The target is a glutaredoxin from Spirochaetales, or possibly one domain of it. The site combines the edge of a strand, neighbouring helices and loops, and the end of the chain.

Target sequence: MSVTLILNGGIKSCCSVTPTEVVKNSVRSWLPEEVELKVIDITNEPYELSGLAATAEKYFKEKVYPLVYVKDQLAMIGGVPNKKELLGMVKGEIEFGITEKDIVEAAKSLGYAE

Starting minibinder, 89 residues: NKTFTIPPPGPVPLDENTFILIFIWRKKKKGKTITARITLVIEIDKKTGKITILSLKITIETTGGDGDDEDDEEEALREALERVREILQ

All structures and outcomes here are computed, with each effect derived by comparing modelled interfaces rather than by experiment. Every mutation is made in the binder, on the running best, which is initially the starting design.

## Mutant 1: Leu21→Met

What does Leu21→Met do to the strength of the complex?

Prediction: Nothing notable. In the binder's second strand, Leu21 rests on target Met76. Flexible methionine keeps that contact and reaches Gly78, while binder Ile20 and Phe23 lose some packing. The changes may cancel, and leucine stays.

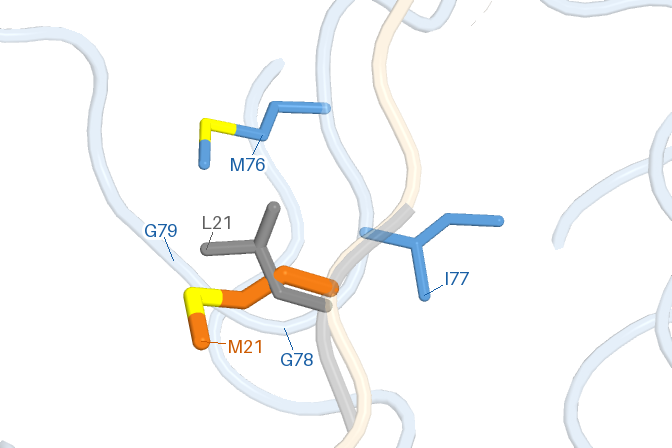
Leu21→Met near target Met76 and Gly78, with the old side chain gray, the new one orange and target residues blue. Dashes in these pictures mark polar contacts in a single prediction; the text counts only contacts that most of the models share.

## Mutant 2: Leu21→Phe

How does Leu21→Phe fare against the running best?

Prediction: About equally. The ring trades target Met76 for Gly78. The position seems to accept varied hydrophobic shapes, and leucine is retained.

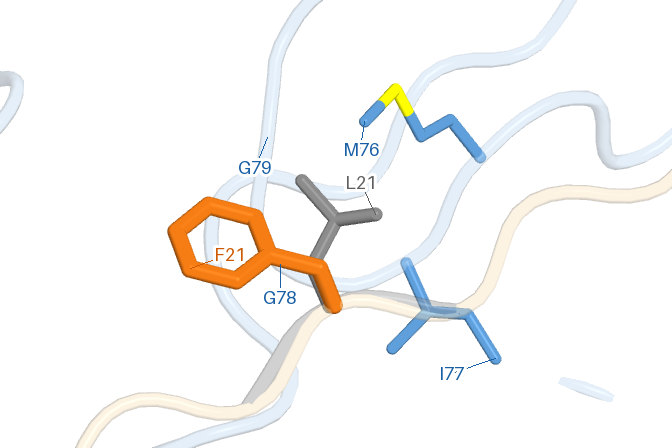
Leu21→Phe beside target Met76, Ile77, Gly78 and Gly79.

## Mutant 3: Thr39→Tyr

Does Thr39→Tyr help or hurt?

Prediction: It helps. Thr39, in the fourth strand, only grazes target Ala106 and Leu110. Tyrosine lies against the target helix at Asp102, Glu105 and Ala106, and binder Ile22 also gains contact with Ala106. The ring probably covers surface that threonine is too short to reach. This becomes the running best.

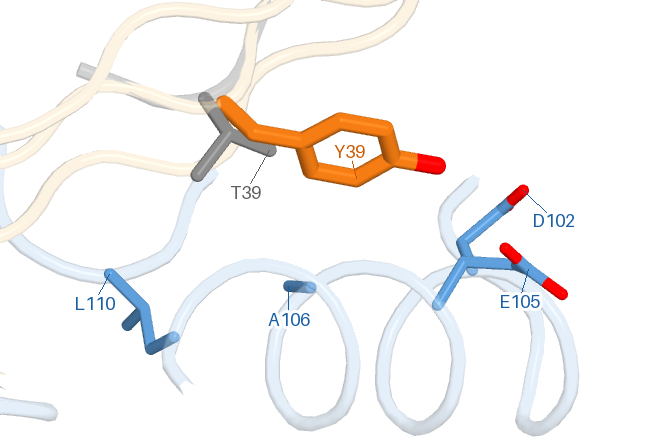
Thr39→Tyr with target Asp102, Glu105, Ala106 and Leu110.

## Mutant 4: Arg83→Tyr

How does Arg83→Tyr affect the thermodynamic favourability of binding?

Prediction: It goes down. From the binder's helix, Arg83 forms a salt bridge with target Glu85. Tyrosine touches Met76, Asn82 and Glu85 but is uncharged, so the extra packing apparently cannot replace the ion pair. Arginine stays.

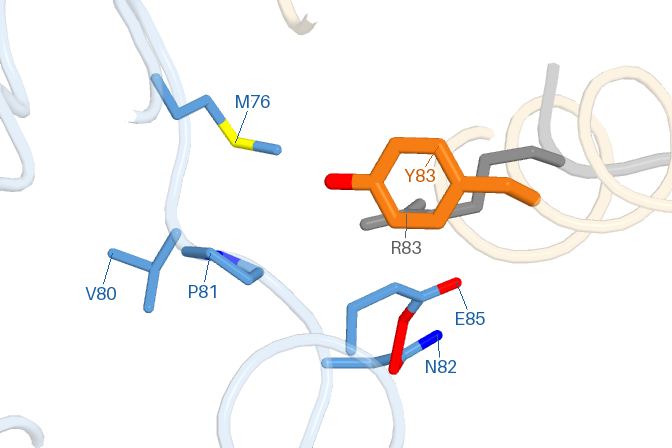
Arg83→Tyr near target Met76, Asn82 and Glu85.

## Mutant 5: Pro13→Glu

How does Pro13→Glu compare with the running best?

Prediction: It probably matches it. Either residue in this loop merely brushes target Tyr112, so the new charge appears to have little to act on. Proline remains.

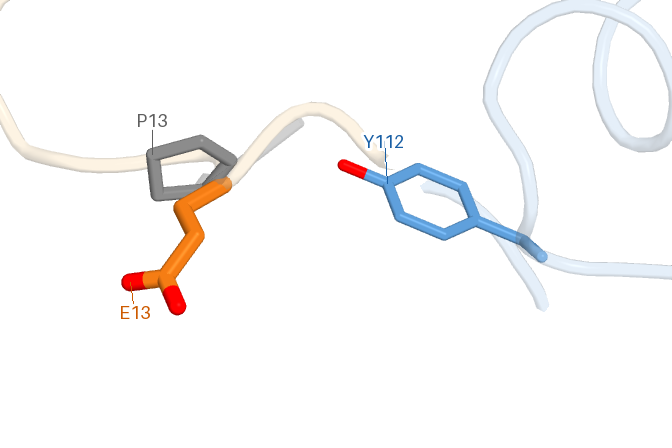
Pro13→Glu beside target Tyr112.

## Mutant 6: Ile22→Leu

What does Ile22→Leu do to the strength of the complex?

Prediction: It weakens it. Ile22, in the second strand, makes a backbone hydrogen bond with target Ile77 and nestles against Ile77 and Ala106. Leucine keeps both Ile77 interactions but swaps Ala106 for Ile98 and Ile103. The two are equal in size, so shape likely matters, and isoleucine's β-branching also suits a strand. The mutation is dropped.

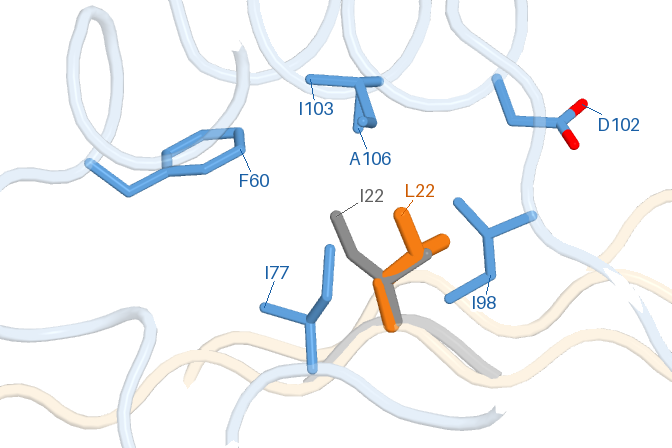
Ile22→Leu among target Phe60, Ile77, Ile98, Ile103 and Ala106.

## Mutant 7: Leu14→Val/Arg26→Met

How does Leu14→Val/Arg26→Met fare against the running best?

Prediction: It fares worse. Loop residue Leu14 touches target Phe60, Lys63 and Tyr112, whereas the shorter valine reaches only Tyr112. Binder Val12 also loses its hydrogen bond to Tyr112. In the third strand, Met26 keeps arginine's contacts with target Glu95 and adds Phe96, but cannot hydrogen-bond to the Gly97 backbone. Either mutation could be responsible, and neither is kept.

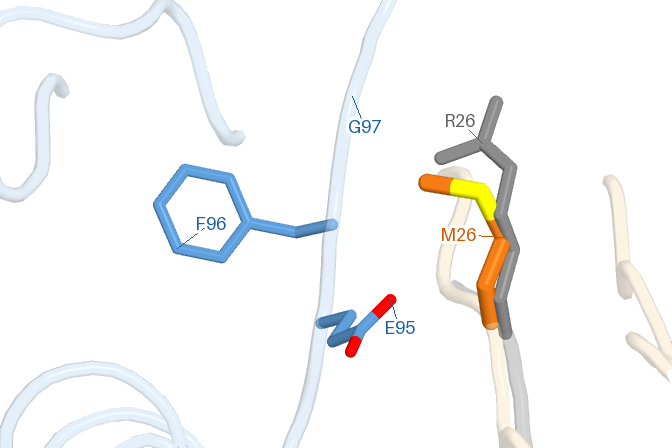
Arg26→Met with target Glu95, Phe96 and Gly97.

## Mutant 8: Ile22→Arg

Does Ile22→Arg help or hurt?

Prediction: It hurts badly. No reliable bound arrangement emerges, so there are no new contacts to read. Isoleucine sits against target Ile77 and Ala106, and burying a long, charged side chain in such nonpolar surroundings is probably very costly. Isoleucine stays.

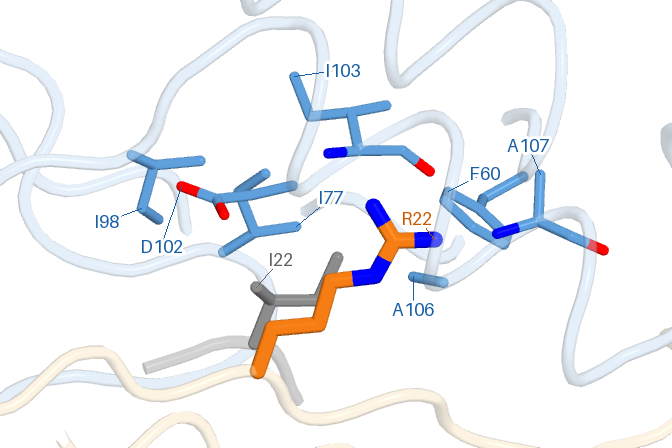
Ile22→Arg, overlaid on the earlier design's pose, among target Phe60, Ile77, Ile98, Asp102 and Ala106.

## Mutant 9: Arg26→His/Ile44→Met

How does Arg26→His/Ile44→Met affect the thermodynamic favourability of binding?

Prediction: It is essentially unaffected. Like methionine, His26 keeps target Glu95, gains Phe96 and gives up the Gly97 hydrogen bond. In the fourth strand, Met44 adds target Ser13 to isoleucine's contact with Cys14, while binder Glu86 loses its bond to target Asn82. This hints that Leu14→Val caused the setback in mutant 7, though no single mutation tests that. The running best is unchanged.

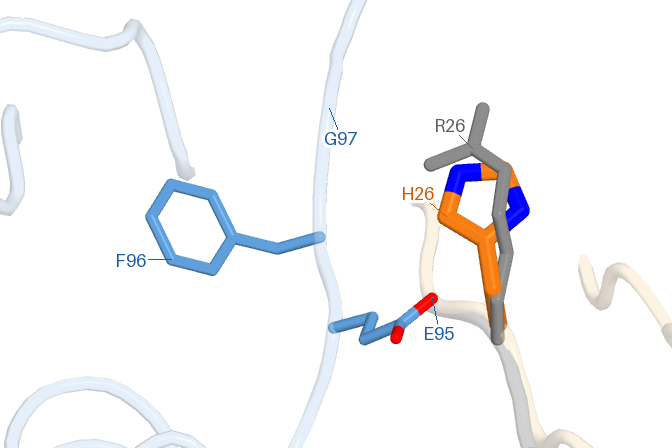
Arg26→His with target Glu95, Phe96 and Gly97.

## Mutant 10: Ser55→Ala

How does Ser55→Ala compare with the running best?

Prediction: It probably outperforms it. Ser55, in the fifth strand, hardly meets target Leu110, but alanine packs against it. Binder Tyr39 now reaches Leu110 too, and binder Val12 and Val41 settle on target Tyr112, although Val12 loses its hydrogen bond there. Removing a hydroxyl plausibly lets this hydrophobic patch close up. Alanine is carried forward.

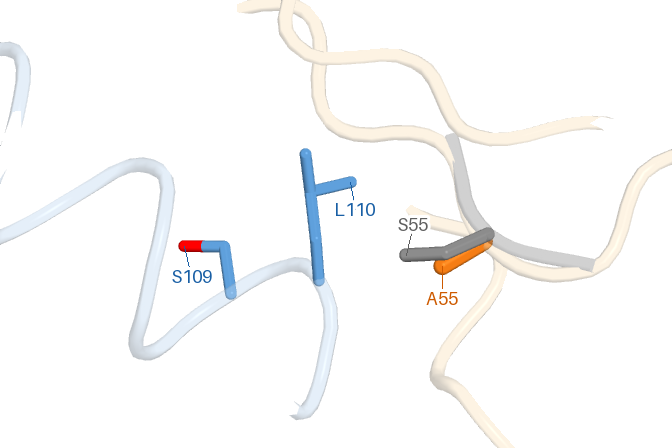
Ser55→Ala beside target Ser109 and Leu110.

## Mutant 11: Ile24→Leu/Tyr39→Thr

What does Ile24→Leu/Tyr39→Thr do to the strength of the complex?

Prediction: It weakens it greatly. Loop residue Ile24 rests on target Ile98 and Asp102, while leucine only skims that area. Thr39 gives up tyrosine's hold on target Glu105, Ala106 and Leu110, and binder Ile22 loses target Ile98 and Ala106. Undoing mutant 3 likely explains part of the drop, but leucine's share is not isolated. Both mutations are discarded.

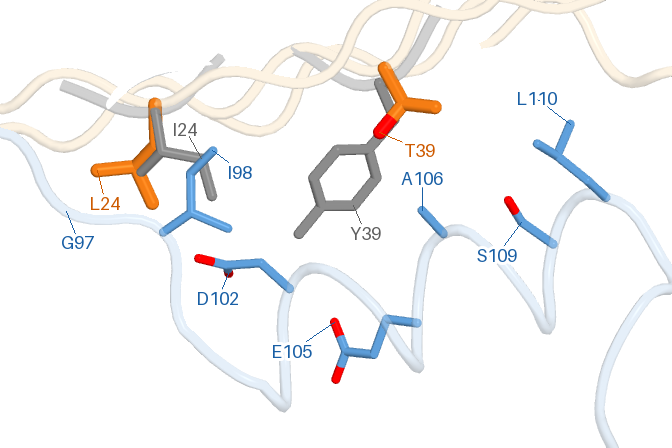
Ile24→Leu/Tyr39→Thr with target Ile98, Asp102, Glu105, Ala106 and Leu110.

## Mutant 12: Trp25→Pro/Val41→Ala

How does Trp25→Pro/Val41→Ala fare against the running best?

Prediction: It fares better. Position 25, in the third strand, has only glancing contact with target Ile94 and Glu95 before and after. In the fourth strand, Ala41 keeps valine's contact with target Leu110 but loses Tyr112, and binder Phe23 loses target Met89. These contacts do not explain the gain. Proline might stiffen the backbone, or alanine might ease crowding. The pair joins the running best.

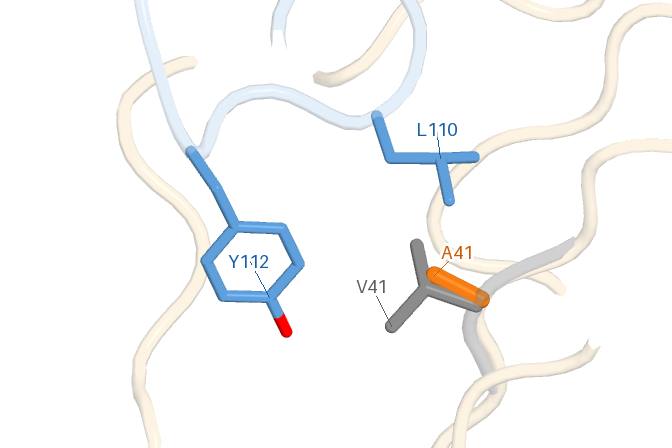
Val41→Ala near target Leu110 and Tyr112.

## Mutant 13: Pro13→Ala/Leu14→Phe

Does Pro13→Ala/Leu14→Phe help or hurt?

Prediction: Neither. Ala13 loses the backbone hydrogen bond that Pro13 now makes to target Tyr112. Phe14 preserves leucine's contacts with target Phe60, Lys61 and Tyr112 and adds Tyr59. There seems to be room for a ring, but the pair brings no net benefit and is set aside.

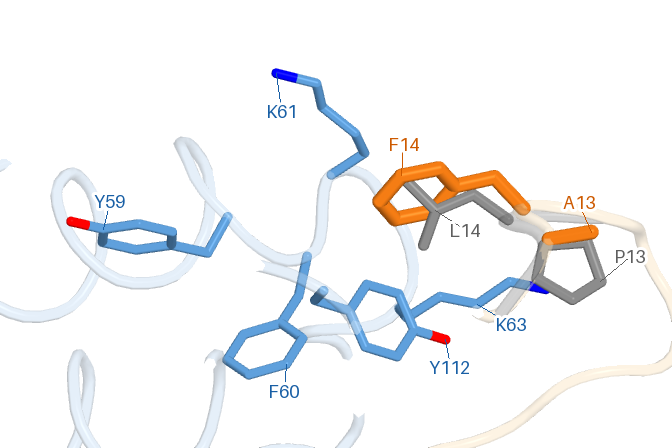
Pro13→Ala/Leu14→Phe with target Tyr59, Phe60, Lys61, Lys63 and Tyr112.

## Mutant 14: Asp15→His

How does Asp15→His affect the thermodynamic favourability of binding?

Prediction: It stays about level. This loop position bonds to target Lys63 through its backbone, which histidine does too, so the side chain probably matters little. Binder Glu16 gains a bond to Lys63, while binder Pro13 loses its bond to target Tyr112. Aspartate stays.

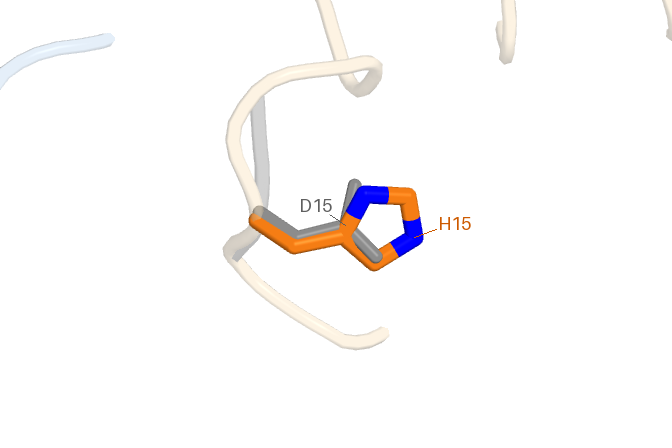
Asp15→His, with no target residue near enough to be drawn.

## Mutant 15: Ile24→Trp

How does Ile24→Trp compare with the running best?

Prediction: It probably falls far short. Tryptophan keeps isoleucine's contacts with target Ile98 and Asp102 and even hydrogen-bonds to Asp102. Farther away, binder Pro8 lets go of target Leu110 and Gly111, and binder Val12 shifts from Tyr112 to Leu110. The local contacts do not account for the loss, though the bulky ring may disturb how the binder sits. Isoleucine is retained.

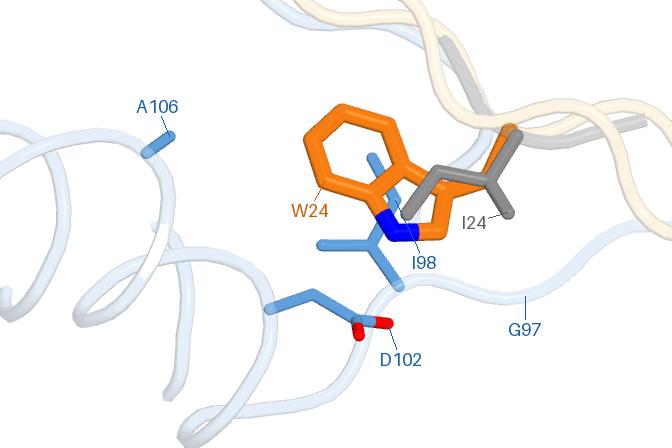
Ile24→Trp with target Gly97, Ile98, Asp102 and Ala106.

## Mutant 16: Glu16→Phe

What does Glu16→Phe do to the strength of the complex?

Prediction: Very little. Both residues in this loop scarcely reach target Lys63, so the ring finds nothing substantial to cover. Binder Pro13 loses its bond to target Tyr112 without evident cost. Glutamate stays.

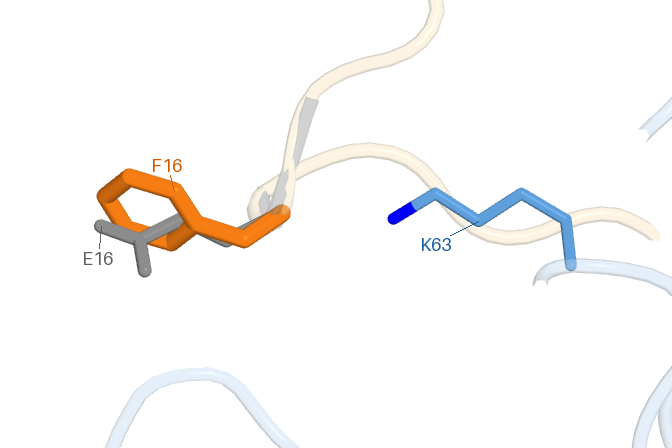
Glu16→Phe near target Lys63.

## What this target wants

The best design is mutant 12, which carries Trp25→Pro/Thr39→Tyr/Val41→Ala/Ser55→Ala. It is predicted to bind far better than the starting design, with a confidently modelled interface.

Final sequence: NKTFTIPPPGPVPLDENTFILIFIPRKKKKGKTITARIYLAIEIDKKTGKITILALKITIETTGGDGDDEDDEEEALREALERVREILQ

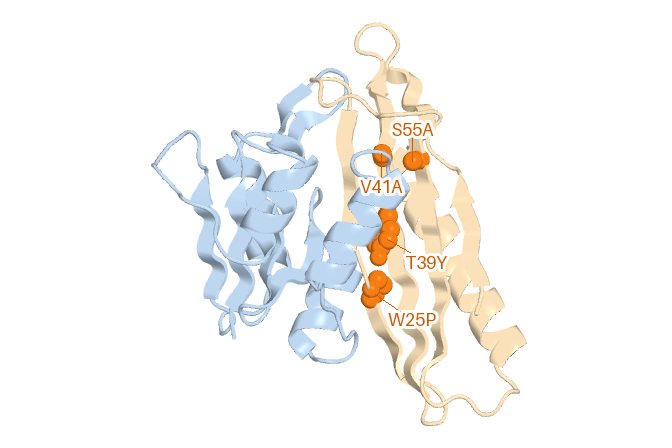
The final complex, with the target pale blue, the binder pale orange and side chains that differ from the start as orange spheres.

The predictions favor a closely fitted hydrophobic centre. Binder Ile22 pairs with the target strand at Ile77 and packs among Phe60, Ile98 and Ala106, while binder Ile24 covers target Ile98 and Asp102. Isoleucine is the best residue tried at both positions.

Along the target helix, they favor an aromatic ring at binder position 39 and a small nonpolar residue at 55, against target Leu110. Ala41 and Pro25 are supported only as a pair. Binder position 14 seems to need a hydrophobic side chain long enough to reach target Phe60, and position 83 a positive charge facing target Glu85. Binder positions 13, 15, 16 and 21 tolerate the substitutions tried.

The modelled results argue against charge or altered branching at 22, a bulky ring at 24, and trading the salt bridge at 83 for more packing. Extra contacts alone do not ensure stronger predicted binding.